The target is a Tr-type G domain-containing protein from Helotiales: MAPLEKTLSILGPAGAGKDTALGFLLFKLGGIDLFTAQRFERDGIKLYSDAVKDLQSRGLQLSFYTPNYHLVVSSGSSKVDCVILVIPTDSANVDFEKELVEAAGFSKSIIVLINKMDTVGWSEEVFRASVKSLGPATEGIFVIPFCALKGDNVLELSSKSLWYKNATLLEALETELSSS

The starting design is a 64-residue minibinder: MNELLKEFARFNGEYVANPGDPSLQHMLKSRFERYMEVVGKEVTDENFEAYMEKIRELVEILEQ

Folding the sequences together gives this model.
């Protein structure tokens, strides 16, 4: 049975690591074909973020798969079936609550990734502070500690965050998309 | 082999190593079908086997 097509936006402040996160997901979850991977090698493209920029510059559709869904990444201002909101741990001037409110304008289904956990040594205290900074709107929203470069907590819970016992990103996507 | 192609090969190696997992097989099939679309070939068992041989070759290169 073919997977159901759903739309996704990846949002977050400048410098949050959105393109790196998207690049990882494309490579890990079936969004990059063999021809394209070999082209990146020939063209000297070495970073997930540069791969995403290259695909976007060519006007190519960005998509990847979960077990039940084919997720097409939207670059527009249209509403989508799910938003992944990427929030960095290393930006002191980001208004996290405002970012979450803005993301809610694009979908009722929001998953938050607290990115760059590696830069703070996977500190549970930093993670909890980030969740608190997002405000009361996080009730009922998946909030996942994350490192876009390594893809921790995407398919399996990371050994670097043993204190985190909730959903992986894959599980969160399946849950959110089943209700949309 | 640059870092992105190494990552591609590593991720596909996980799917090849787990042939009985329906979730991983679905993702592998999607990559194959997307590749066939890009290169203008039909989805057939013969083309799937040729694709899988290329993936196995890339995974073997990782063993450097």

The site centres on a nonpolar patch formed by target F27, I32, L34, A37 and F40, bordered by K28, E41, K46 and Y48. The binder's first helix lies across it, the second reaches from target Y65 and P67 to F35, and the third rests against target L34. All structures and effects on binding described here are computational predictions, not measurements.

The first mutant, Y51L, replaces a third-helix tyrosine that leans on target L34. Modeling suggests that the binder loses affinity, so the starting sequence remains the working design. No reliable pose emerges; leucine may be too short to stand in for the ring.

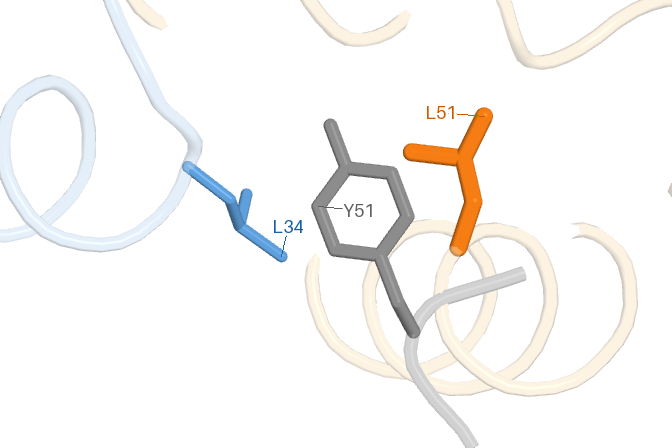
Y51L beside target L34, with the old side chain gray, the new one orange and target residues blue. These views use one predicted model apiece and draw its polar contacts as dashes; the text counts only contacts that most of the models share.

F11I and R31S come together. Binder F11 touches target F24, F27 and K28, while R31 hydrogen-bonds to the backbone of the latter two. I'd call the pair a big winner for predicted binding, and it is carried forward. I11 keeps target F27 and K28, and S31 bonds to the backbone of target I32. Smaller side chains may let the helices seat better, though neither substitution can be credited alone.

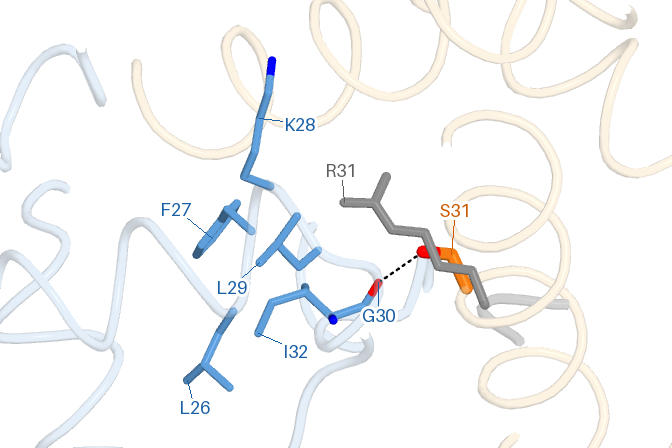
R31S with target F27, K28, G30 and I32.

H26M changes a second-helix histidine lying against target P3 and Y65. Predicted engagement wanes sharply. Methionine keeps only target P3, and binder R34 loses its bond to the backbone of target S63, suggesting a disturbance along the helix.

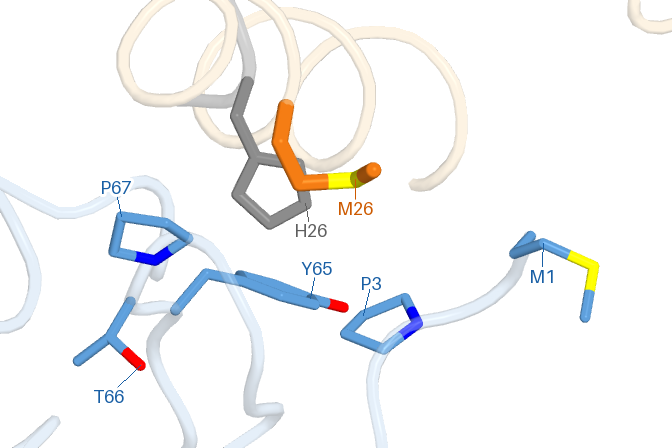
H26M with target P3, Y65, T66 and P67.

L5D alters a first-helix leucine that contacts target A37, Q38 and E41. With it, the binder is expected to hold the target far less firmly. No dependable pose is found. Aspartate removes nonpolar surface and may be repelled by target E41.

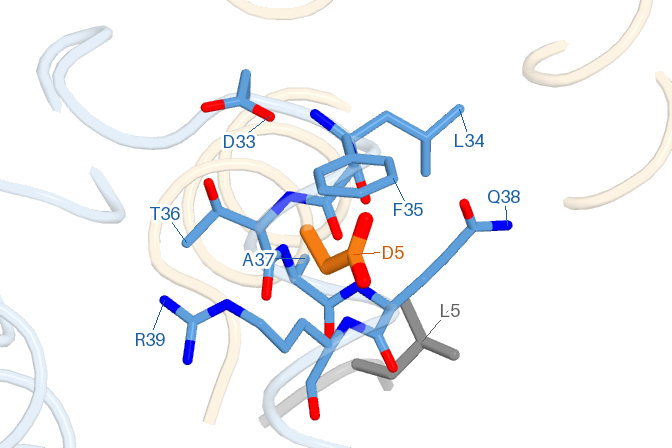
L5D overlaid on the earlier pose, with target L34, A37 and Q38.

If the same leucine becomes histidine, in L5H, predicted engagement is impaired. H5 still meets target A37 and Q38 and adds a hydrogen bond to E41, which apparently does not make up for leucine's nonpolar fit.

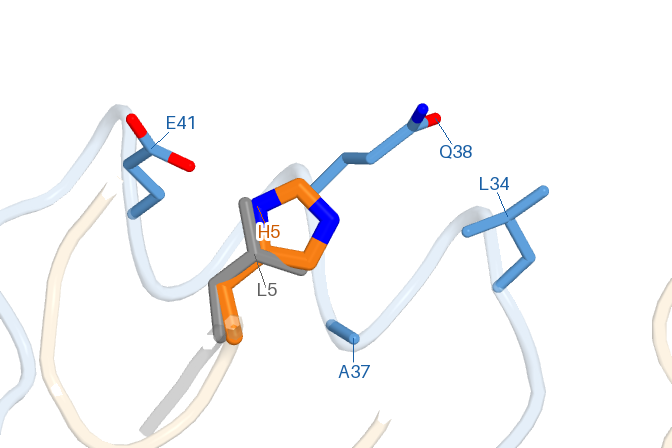
L5H with target A37, Q38 and E41.

N2M accompanies M27S. Binder N2, just before the first helix, touches target E41 and bonds to the I45 backbone; binder M27 covers target L29. Binding-wise, the mutant is predicted to be severely impaired, and it cannot be placed with confidence. Losing the amide's hydrogen bond, the methionine's packing or both could be responsible.

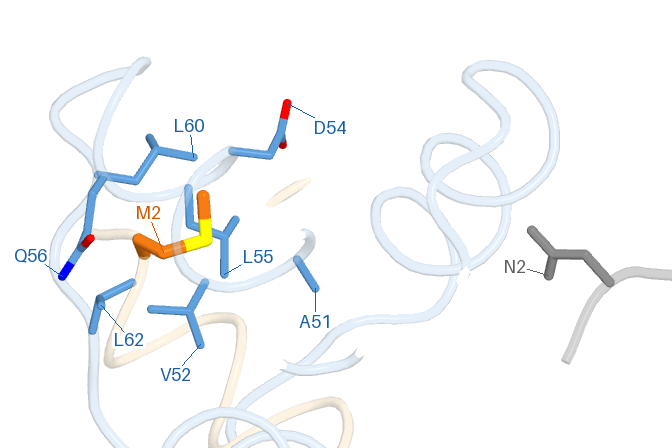
N2M overlaid on the earlier pose, with target A51, D54 and L55.

L4W enlarges a leucine nestled among target F27, F40, I45, K46, L47 and Y48. Modeling suggests a large loss of affinity. Tryptophan reaches target E41 and A51 and bonds to the I45 backbone, but binder N2 and S31 lose their bonds to the target backbone. The bulky ring probably gains its contacts by displacing the rest of the binder.

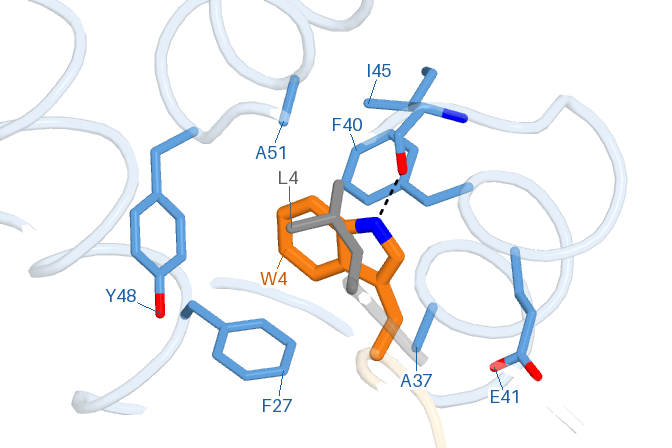
L4W with target F27, F40, I45, Y48 and A51.

L4E puts glutamate in the same pocket. I'd call it a heavy loser for predicted binding. No trustworthy pose results, plausibly because burying a carboxylate among aromatic rings strips away its water with little return.

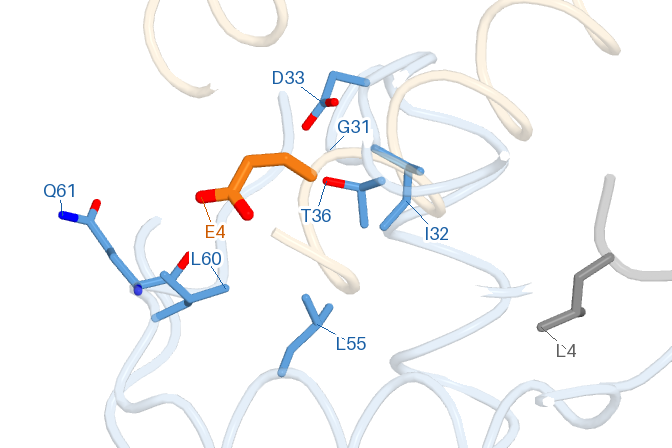
L4E overlaid on the earlier pose, with target I32, D33 and T36.

The next mutant combines N2H, F8A, Y15L and K54R. Binder N2 and Y15 bond to the target backbone at I45 and K28 respectively, F8 sits among target F27, I32, D33, L34 and A37, and K54 touches target L34. Computed engagement falls steeply, leaving no clear pose. Removal of the F8 ring is a reasonable suspect, but the four effects cannot be separated.

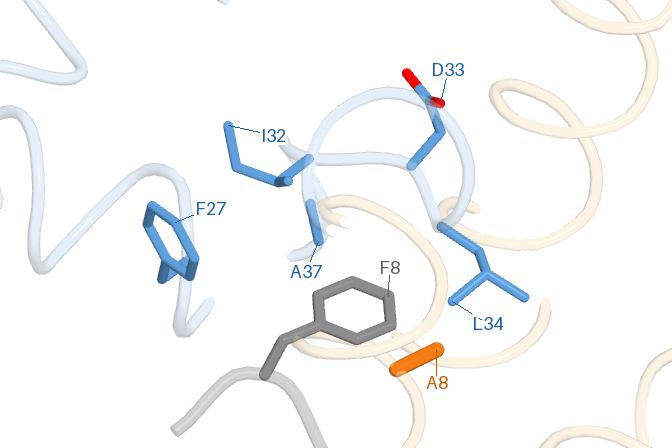
F8A overlaid on the earlier pose, with target F27, I32, L34 and A37.

Y51F removes only the hydroxyl from the tyrosine beside target L34. With it, the binder is predicted to hold the target much less firmly, and its placement becomes uncertain. Taken with Y51L, this suggests that nonpolar bulk is insufficient here, although the packing contact does not explain why the hydroxyl matters.

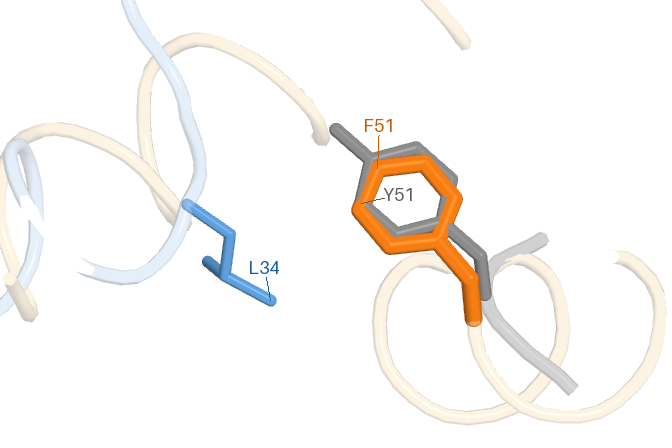
Y51F overlaid on the earlier pose, with target L34.

R34L replaces a second-helix arginine that hydrogen-bonds to target G30 and S63 and lies against G31 and D33. If the binder takes it on, engagement is expected to be enhanced, and it joins the working design. The leucine retains only target G31, while binder E7 regains a bond to target Y48 lost with F11I and R31S. The local contacts do not explain the gain; a small shift of the whole binder might.

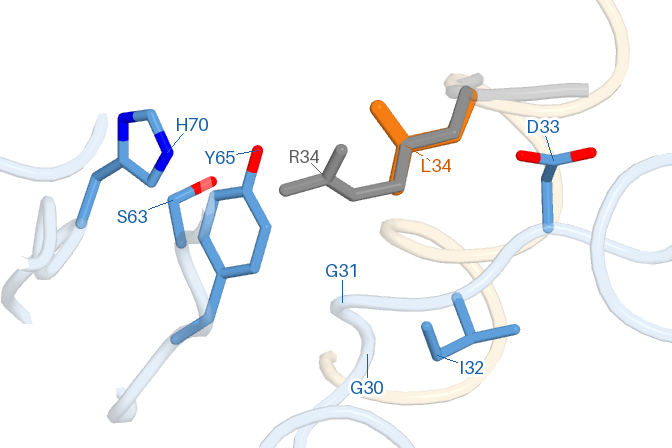
R34L with target G30, G31, D33 and S63.

E3P changes a glutamate at the start of the first helix that only grazes target K46. Predicted binding improves, and the substitution is kept. Proline now rests against K46, and binder N2 adds a backbone hydrogen bond to target E41. Proline is well tolerated in a helix's first turn and may steady this end.

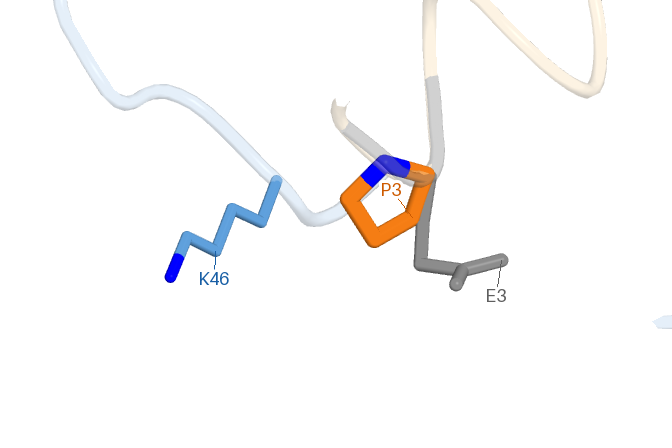
E3P beside target K46.

F8L exchanges the ring seated among target F27, I32, D33, L34 and A37 for a smaller hydrophobic group. Modeling suggests that the binder loses much of its affinity, with no convincing pose. The patch seems to need phenylalanine's broad, flat surface.

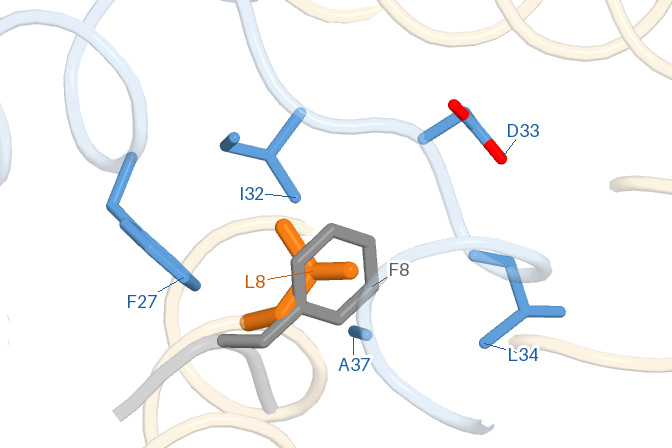
F8L with target F27, I32, D33, L34 and A37.

H26M, S30Y, L34R and Y35G together remodel the second helix. Beforehand, binder H26 contacts target Y65, T66 and P67; S30 meets target G30 and Y65; binder L34 touches target G31; and Y35 covers target L34 and F35. With these substitutions, the binder is predicted to hold the target more firmly, and all four are adopted.

M26 lies on target T66 and P67, Y30 spans target P3 and Y65, and R34 bonds to target G31 and S63. Glycine makes little contact, but binder M36 and V39 now reach target F35. Methionine at 26 and arginine at 34 each fared worse than the alternative earlier, so either their value depends on their neighbours or the other substitutions outweigh them.

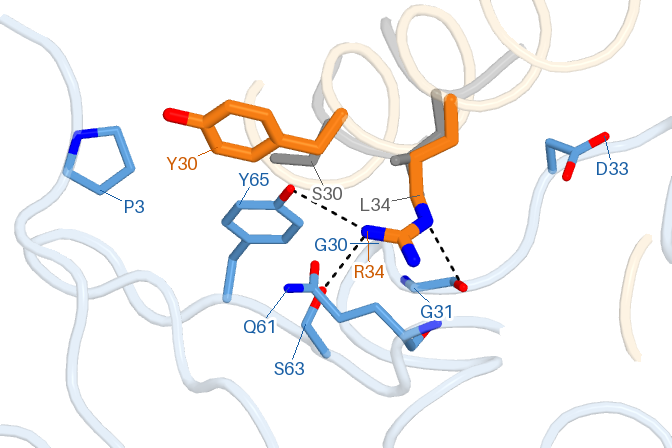
L34R and S30Y with target P3, G31, S63 and Y65.

N2L, L4R, L5Y and E7K alter the binder's N-terminal end, where N2 bonds to target E41 and I45, the leucines cover the surface around target F27 and A37, and E7 bonds to target Y48. I'd call the set a major loser for predicted binding. The binder adopts a different pose, with Y5 on target E171 and the other three new residues lacking stable contacts. Arginine in a nonpolar pocket is one plausible cause.

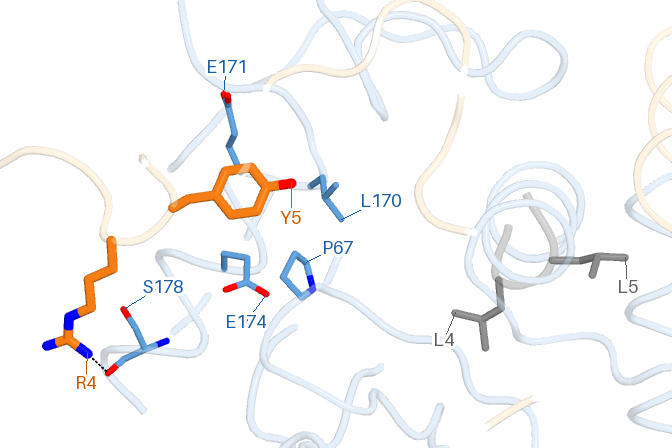
L4R and L5Y with target L170, E171 and E174, the earlier binder overlaid on the mutant's pose.

G35V adds a side chain where glycine only brushes target D33 and F35. Modelled engagement wanes greatly. Valine contacts both, but binder M36 and Y51 lose target F35. Its branched side chain may obstruct their approach.

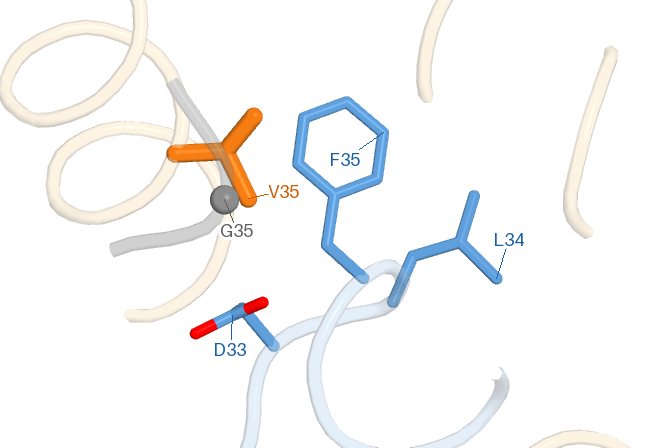
G35V with target D33, L34 and F35.

The best design carries E3P, F11I, H26M, S30Y, R31S and Y35G, and is predicted to bind far better than the start, with a confidently modelled interface: MNPLLKEFARINGEYVANPGDPSLQMMLKYSFERGMEVVGKEVTDENFEAYMEKIRELVEILEQ

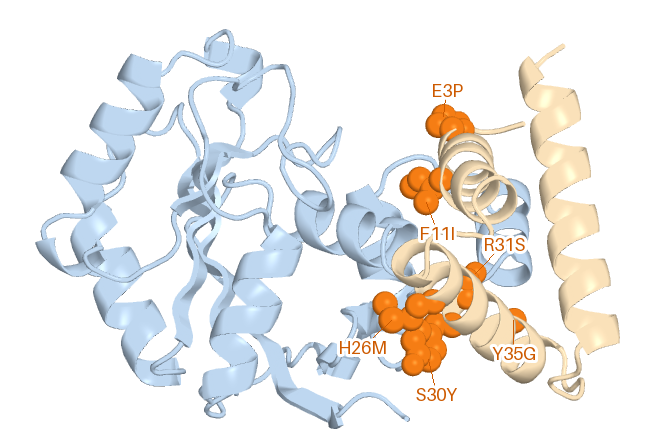
The final complex, with the target pale blue, the binder pale orange and side chains that differ from the start as orange spheres.

The predictions favor a binder anchored by closely fitted nonpolar side chains on its first helix: leucine at 4 against target F27 and F40, leucine at 5 over target A37, and phenylalanine at 8 beside target I32 and L34. They also favor proline at 3 and tyrosine, with its hydroxyl, at 51, which in the final model bonds to the backbone of target L34.

Other preferences rest on combined substitutions. These include hydrogen bonds to the target backbone from binder N2, Y15 and S31, isoleucine at 11, and a second helix presenting M26 and Y30 to the surface around target Y65 and P67. Position 34 accepts leucine or arginine according to context, while glycine at 35 appears to leave room for target F35. The models argue against charge at binder positions 4 and 5, an oversized ring at 4, a smaller side chain at 8, and valine in place of glycine at 35.